# Reading the interface between a minibinder and a bacterial PH domain protein

The target is a PH domain-containing protein from Clostridiales Family XVII. Incertae Sedis, and the sequence used may be just one domain of it. The binder is an 83-residue miniprotein.

Target sequence: MADAPTPIMFAIVTTDKDAVHGGMAPVFVAPNEIERDRVAMWLSRITNAIVHDLHNGTVILTVNQSEPG

Starting binder: DQYDIFSFELTPNDDGKSLDAKIILSNKDGKILYEIEILGVKNLKIIVGFLSIILEDKKDKLSKKARKKIEKIKESLEKAIEQ

A model of the two together, with the target as the first chain:
Amino acid sequence: MADAPTPIMFAIVTTDKDAVHGGMAPVFVAPNEIERDRVAMWLSRITNAIVHDLHNGTVILTVNQSEPG
Amino acid sequence: DQYDIFSFELTPNDDGKSLDAKIILSNKDGKILYEIEILGVKNLKIIVGFLSIILEDKKDKLSKKARKKIEKIKESLEKAIEQ
């Protein structure tokens, strides 16, 4: 597996689906901040994603992508 | 309360390329205890992975019935992905 990292948005986790536009990444809509953080924690653990808190009810997860060829 | 009823719904989006998923865990009386939506899913592996998360994160509160339902749905999705 190639080790040339390119960060891409893997997922968005939010408590307010109206504040988020789901373009290239799926949006996980959690019922409260505790469950939002649990979802983000688990996704980060199994995918090695980095969690970025936007401080508006939304966190985003980015992953490094192996470059083809 | 124990999670006794698992509800799972997939809804195709108008773009023809993505799905919305809704996941609900309820107690035996039907009271919703956990609810999450996954919007704009283009890869079913995301949903399979999240069902695995639920099985682990909620293991102490899932009834045997709910756990079996989640596992069956996960298996069905895994078979669909292999097509």

The site combines a target strand, V27 through A30, with a neighbouring helix that carries V39, W42, L43 and I46. The binder's third strand forms backbone hydrogen bonds with that strand, while its first helix lies across the hydrophobic surface beside it. Charged target residues K17, E35 and R38 also take part.

Every structure here, and every gain, loss or tie, is a computational estimate rather than a measurement. Each round makes replacements in the best binder so far, called the parent, and is judged against it.

## Round 1: G40D + F50S

Binder G40, on the third strand, only grazes target P26, while F50, in the first helix, rests against target F28 and V39. The variant shows sharply reduced predicted binding.

No reliable bound arrangement emerges. Serine may leave a hydrophobic gap, and aspartate may sit poorly at the strand edge, but their effects cannot be separated. Both are dropped.

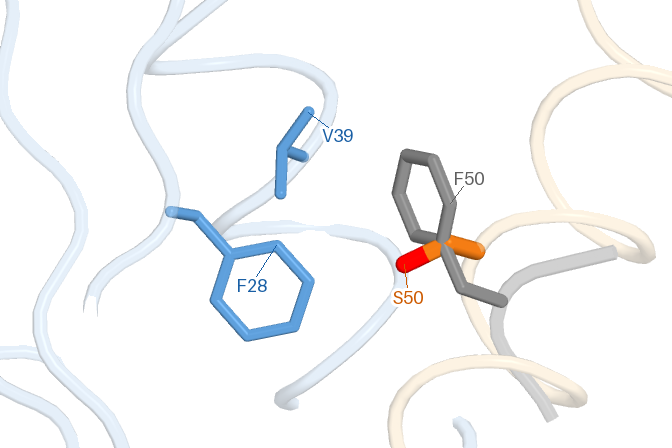
F50S beside target F28 and V39, with the old side chain gray, the new one orange and target residues blue. The close-ups each come from a single predicted structure, whose polar contacts are dashed; some don't hold up in repeat predictions, and the text doesn't count them.

## Round 2: I38V

Binder I38 sits on the third strand, against target F28. With valine there, predicted binding improves.

V38 still touches F28, so the contacts alone do not explain the gain. Valine keeps the β-branching that suits a strand and is one carbon smaller, which may let it fit the ring more comfortably. This variant becomes the parent.

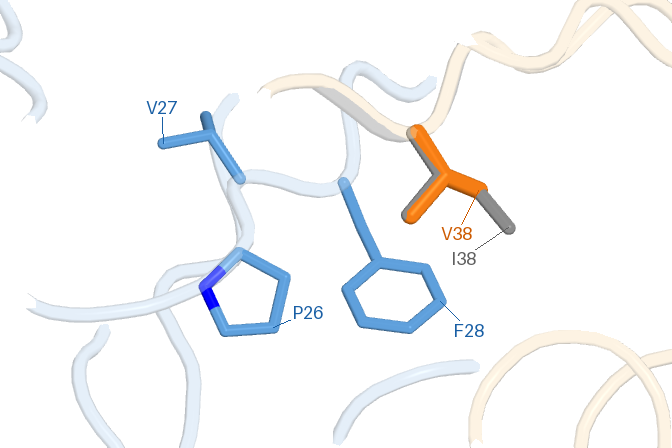
I38V with target P26, V27 and F28.

## Round 3: I36L + E37K

On the same strand, I36 touches target F28, V29 and A30. Its neighbour E37 forms a salt bridge with target K17 and meets target V29 through both packing and a backbone hydrogen bond. After these replacements, the predicted affinity is much lower.

The model cannot place the binder with confidence. Leucine moves the side chain's branch point and lysine reverses a charge, so either or both could be responsible. The parent stays.

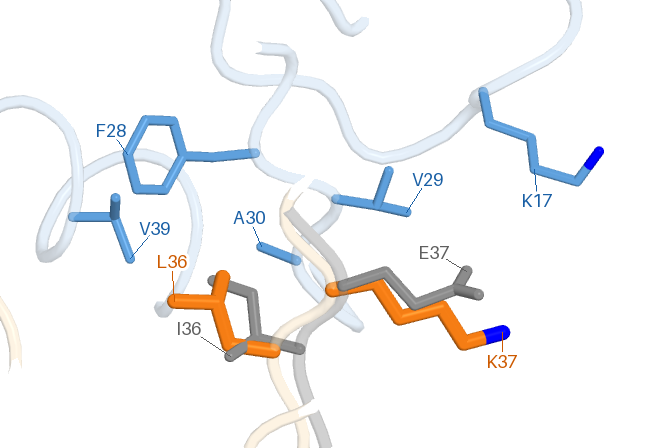
I36L + E37K with target K17, F28, V29, A30 and V39.

## Round 4: L39Y

Binder L39 lies against target K17 and V29, and its backbone hydrogen-bonds to target V27. The modelled interface after L39Y is plausibly less stable.

Tyrosine keeps the backbone bond and the V29 contact but no longer leans on K17. Binder E37 also loses its salt bridge, and I36 comes away from target F28 and V29. The larger ring may disturb how the whole strand sits, and leucine is retained.

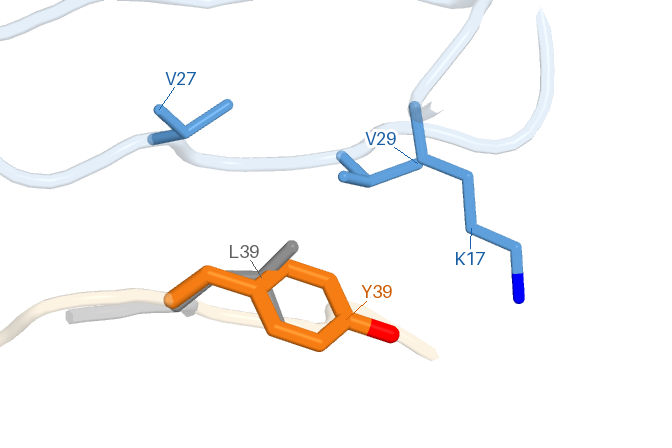
L39Y with target K17, V27 and V29.

## Round 5: F50M

This replacement swaps the binder ring that meets target F28 and V39 for a flexible chain. Relative to the parent, computed binding deteriorates.

Methionine reaches the same residues, while binder I36 shifts from target A30 toward V39. A flat, rigid ring probably fills this space better, so F50 stays.

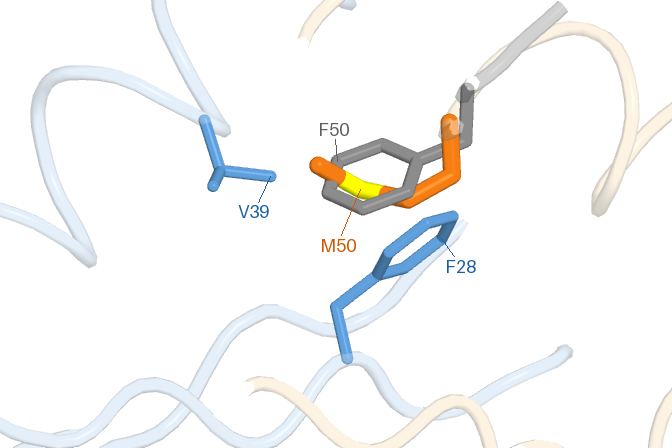
F50M with target F28 and V39.

## Round 6: V38S + K42E

Binder V38 contacts target F28, and binder K42, in a loop, just brushes target G23. The pair is predicted to be highly detrimental to binding.

There is no dependable model of the complex to inspect. A small polar serine would cover F28 poorly, although the charge reversal in the loop may also contribute. Neither is kept.

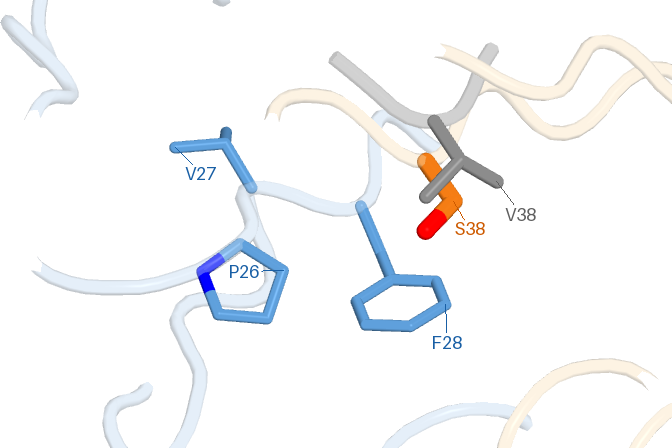
V38S with target P26, V27 and F28.

## Round 7: E37K + L39Y

Binder E37 and L39 both engage target K17 and V29, the first reaching K17 by a salt bridge and the second by packing. This variant shows reduced predicted binding.

Both backbone hydrogen bonds survive, and Y39 touches K17 and V29. The salt bridge is gone, however, and binder residues 36 and 37 no longer lie against V29. L39Y was unfavorable alone, so the loss need not come from the lysine. The parent is unchanged.

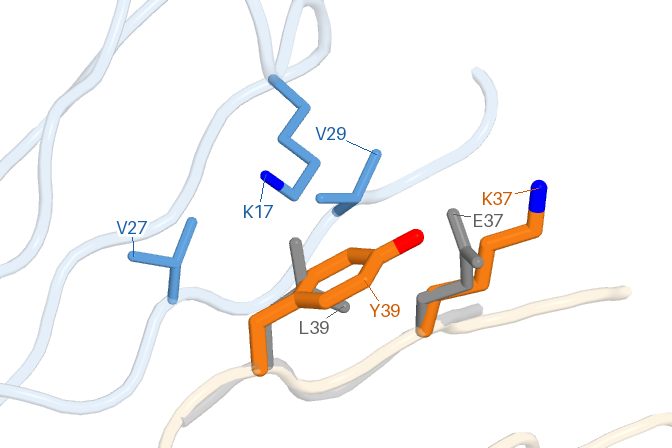
E37K + L39Y with target K17, V27 and V29.

## Round 8: I36L + L39Y

In the parent, I36 covers target F28, V29 and A30, while L39 lies against target K17 and V29. With both replaced, predicted binding suffers badly.

Y39 keeps the leucine's contacts, but L36 trades target V29 and A30 for V39. Binder E37 loses its salt bridge and its packing with V29. In the helix, F50 gains target W42 and I53 loses target L43. The drop exceeds that of L39Y alone, suggesting that leucine at 36 adds damage by reseating the strand. Both are discarded.

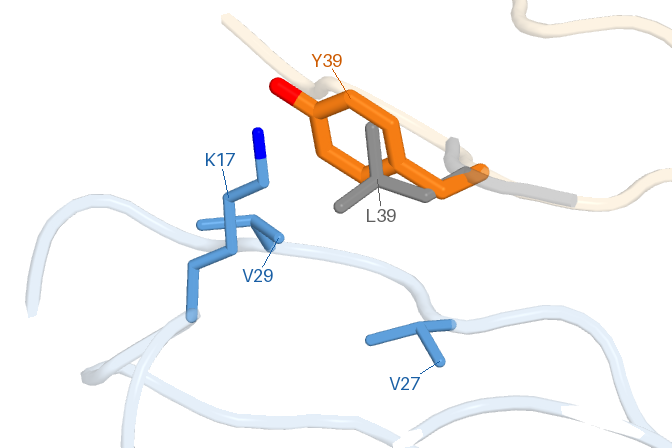
L39Y with target K17, V27 and V29.

## Round 9: K45D

Binder K45 is in the first helix and has no persistent contact with the target. After K45D, the computed affinity is lower.

Aspartate makes no lasting contact either, and binder I36 loses target V29. The contacts offer no clear explanation, though a change in overall charge or helix stability is possible. Lysine stays.

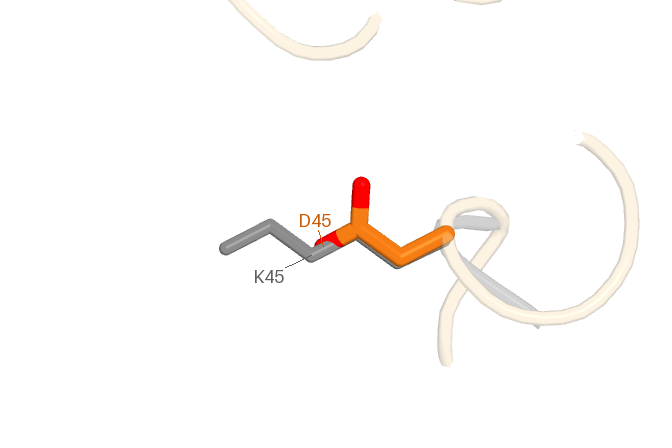
K45D, with no target residue close enough to draw.

## Round 10: E35Q + F50I

The binder's E35, on the third strand, lightly touches target V29 and P31, and F50 sits against target F28 and V39. The modelled interface is plausibly far less stable after this pair.

No trustworthy binding mode is found. One replacement removes a peripheral charge and the other a central ring, and this round alone cannot divide the blame. The parent stands.

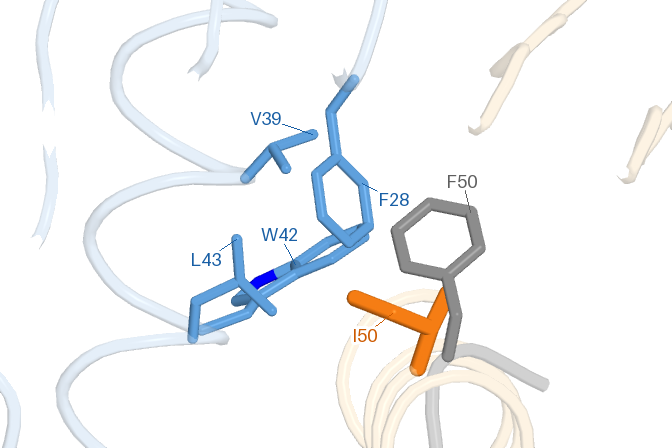
F50I with target F28, V39, W42 and L43.

## Round 11: F50I

Here the binder's F50, in contact with target F28 and V39, becomes isoleucine with no accompanying change. Relative to the parent, predicted binding deteriorates sharply.

Isoleucine still touches both residues, while binder I36 loses target V29. This replacement could therefore account for the previous result by itself. A short, β-branched side chain probably fills the space less well than even methionine, and it is less suited to a helix. Phenylalanine remains.

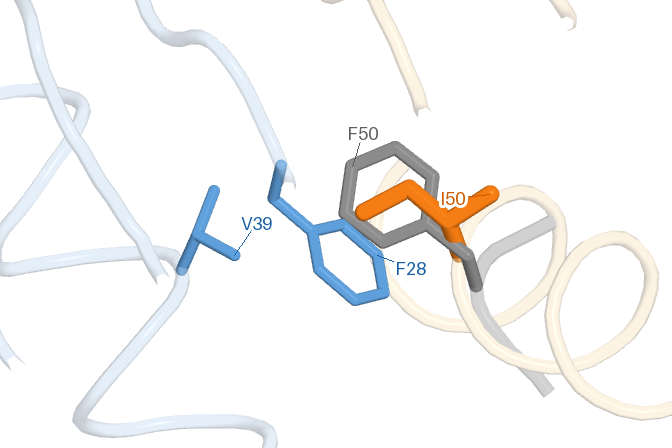
F50I with target F28 and V39.

## Round 12: E37K + S52T

Binder E37 pairs with target K17 and contacts V29, whereas S52, in the first helix, has no regular target partner. Together the replacements are predicted to be detrimental to binding.

K37 keeps its backbone bond and packing with V29 but loses the salt bridge, and T52 stays clear of the target. The cost could come from the charge reversal, from threonine's poorer fit in a helix, or from the combination. Neither is carried forward.

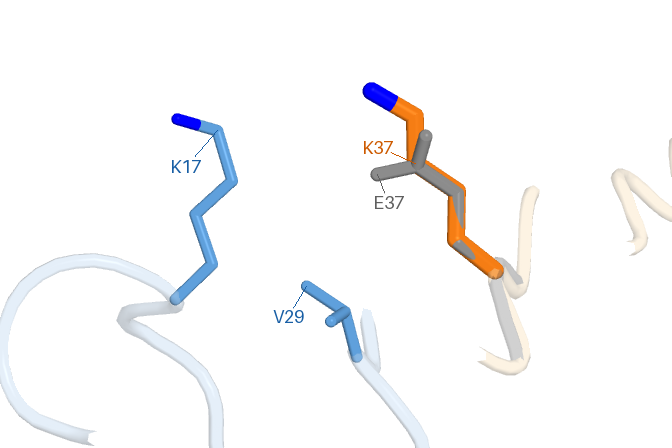
E37K with target K17 and V29.

## Round 13: L39M

Methionine replaces the binder leucine that lies against target K17 and V29 and bonds to the backbone of V27. The L39M variant shows reduced predicted binding.

M39 preserves those contacts and adds packing with V27, yet binder I36 loses target V29. An extra contact does not guarantee a better fit. With tyrosine also unfavorable, leucine's compact shape seems to suit this spot, and it stays.

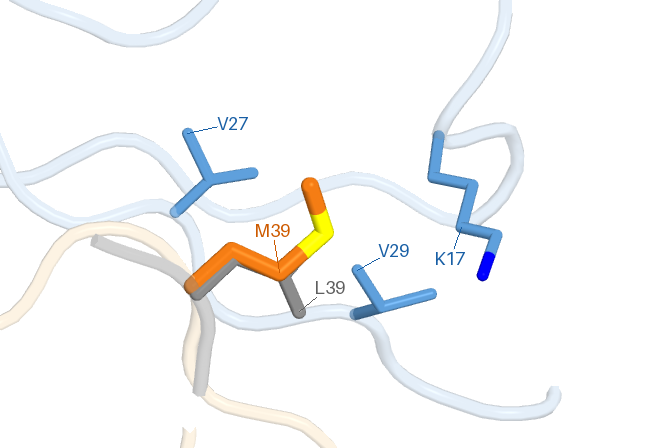
L39M with target K17, V27 and V29.

## Round 14: G49L + I53V

These binder positions are a turn apart in the first helix. G49 makes no consistent target contact, while I53 touches target W42, L43 and I46. With the pair in place, predicted binding improves.

L49 now reaches target L43 and I46, and the smaller V53 keeps only W42. Leucine appears to take over that hydrophobic patch, perhaps with valine making room, and it also favors a helix more than glycine does. Neither replacement is tested alone, so the credit belongs to the pair. Both join I38V in the new parent.

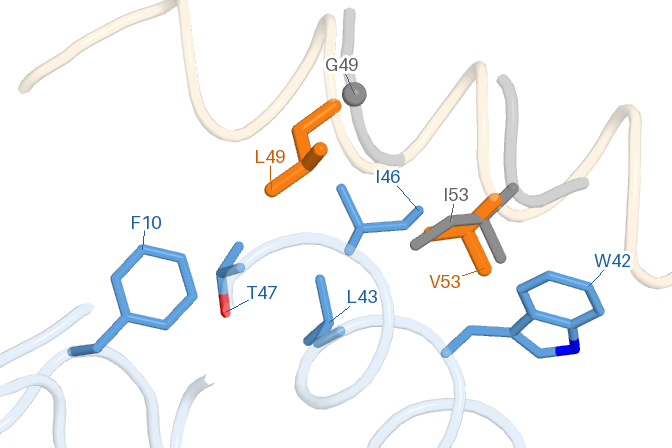
G49L + I53V with target F10, W42, L43, I46 and T47.

## Round 15: E37K

In the new parent, binder E37 still has its salt bridge to target K17 and its contacts with V29. After E37K alone, the predicted affinity is about the same.

Lysine retains only the backbone hydrogen bond to V29. The salt bridge thus looks dispensable here, perhaps because it is exposed to water. The earlier losses involving E37K may reflect the accompanying replacements or the older parent. With nothing gained, E37 stays.

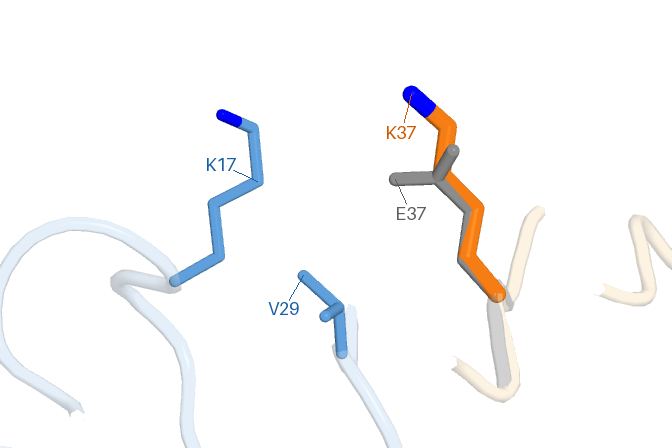
E37K with target K17 and V29.

## Round 16: E82A

Binder E82 lies near the C-terminus, in the second helix, without a stable target contact. The modelled interface after E82A is plausibly as stable as before.

Alanine does not engage the target either, which fits a position outside the interface. The parent is kept.

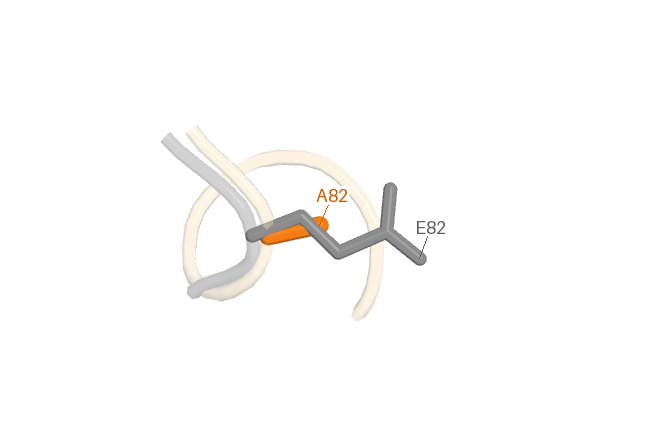
E82A, with no target residue near enough to be shown.

## Round 17: I36L + G40P

On the binder's third strand, I36 meets target F28, V29 and A30, and G40 skims target P26. Relative to the parent, computed binding deteriorates greatly.

L36 exchanges target V29 for V39, and P40 makes only glancing contact with target G23, A25, P26 and V27. The helix contacts change too: binder I46 leaves target F10 and F28 for P26, F50 loses target V39, and L49 and V53 pick up target T47 and V39, respectively. Proline's rigid backbone, leucine's different shape or both may pull the binder out of position. The pair is rejected.

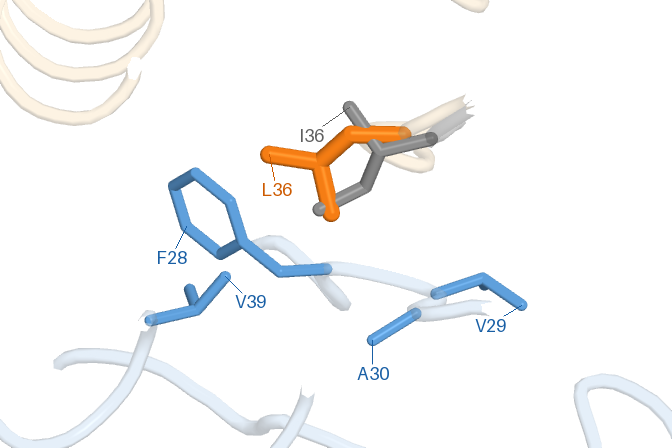
I36L with target F28, V29, A30 and V39.

## Round 18: V38A

This trims the binder valine that rests on target F28 to a single methyl group. V38A is predicted to be detrimental to binding.

Alanine still touches F28, but binder I36 and I46 both lose that ring, and I36 also loses target V29. New contacts appear from binder Y34 to target P31, I36 to V39, and I46 to P26. The surroundings seem to shift around an undersized side chain. Valine, between alanine and isoleucine in size, is retained.

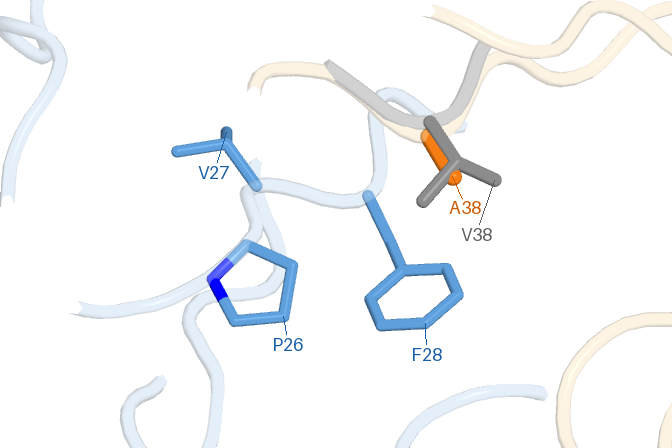
V38A with target P26, V27 and F28.

## Round 19: K59R

Binder K59 sits in a loop and has no sustained contact with the target. The K59R variant shows essentially unchanged predicted binding.

Arginine keeps the positive charge and likewise finds no regular partner, so the parent stays.

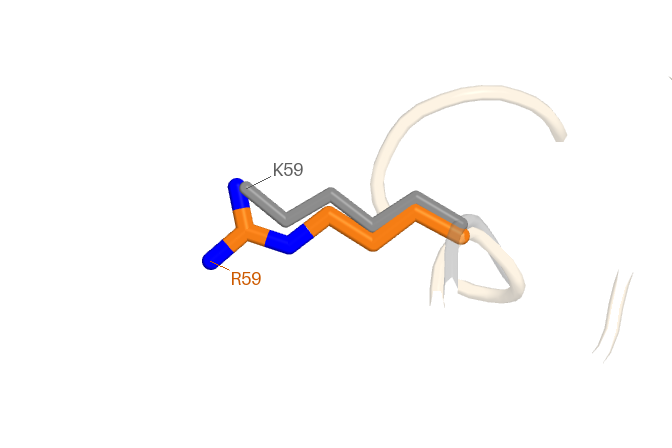
K59R, with no target residue within drawing range.

## The best design and what the target wants

The best design carries I38V + G49L + I53V. It is predicted to bind far better than the starting binder, and its modelled interface is confident.

Final binder: DQYDIFSFELTPNDDGKSLDAKIILSNKDGKILYEIEVLGVKNLKIIVLFLSVILEDKKDKLSKKARKKIEKIKESLEKAIEQ

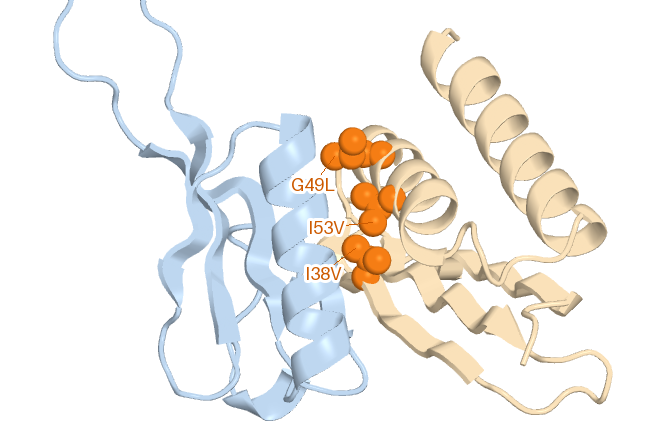
The whole final complex, with the target pale blue, the binder pale orange and the side chains that differ from the start as orange spheres.

The predictions favor a binder strand that hydrogen-bonds through residues 37 and 39 to the backbone of target V29 and V27. Around target F28, they favor closely fitted hydrophobic side chains: I36, V38, I46 and F50. Position 38 does best with valine, position 50 with phenylalanine and position 39 with leucine. Isoleucine looks preferable at 36, although leucine is only tested there in combinations.

Against the target helix, the favored arrangement is binder L49 on target L43 and I46, together with V53 on target W42. Binder E56 and D57 also meet W42, while D57 and K58 form salt bridges with target R38 and E35, respectively. These positions are never varied, so their importance is unknown. The E37 salt bridge appears optional in the final design, and the replacements at 59 and 82 make little difference.

The predictions argue against methionine or isoleucine at 50, alanine at 38, tyrosine or methionine at 39, and aspartate at 45. Serine at 38 or 50 and aspartate or proline at 40 also deserve caution, though each appears only in a pair. Above all, hydrophobicity alone is not enough at this site: several replacements keep the same target partners and still lose predicted affinity, which suggests that size and shape matter just as much.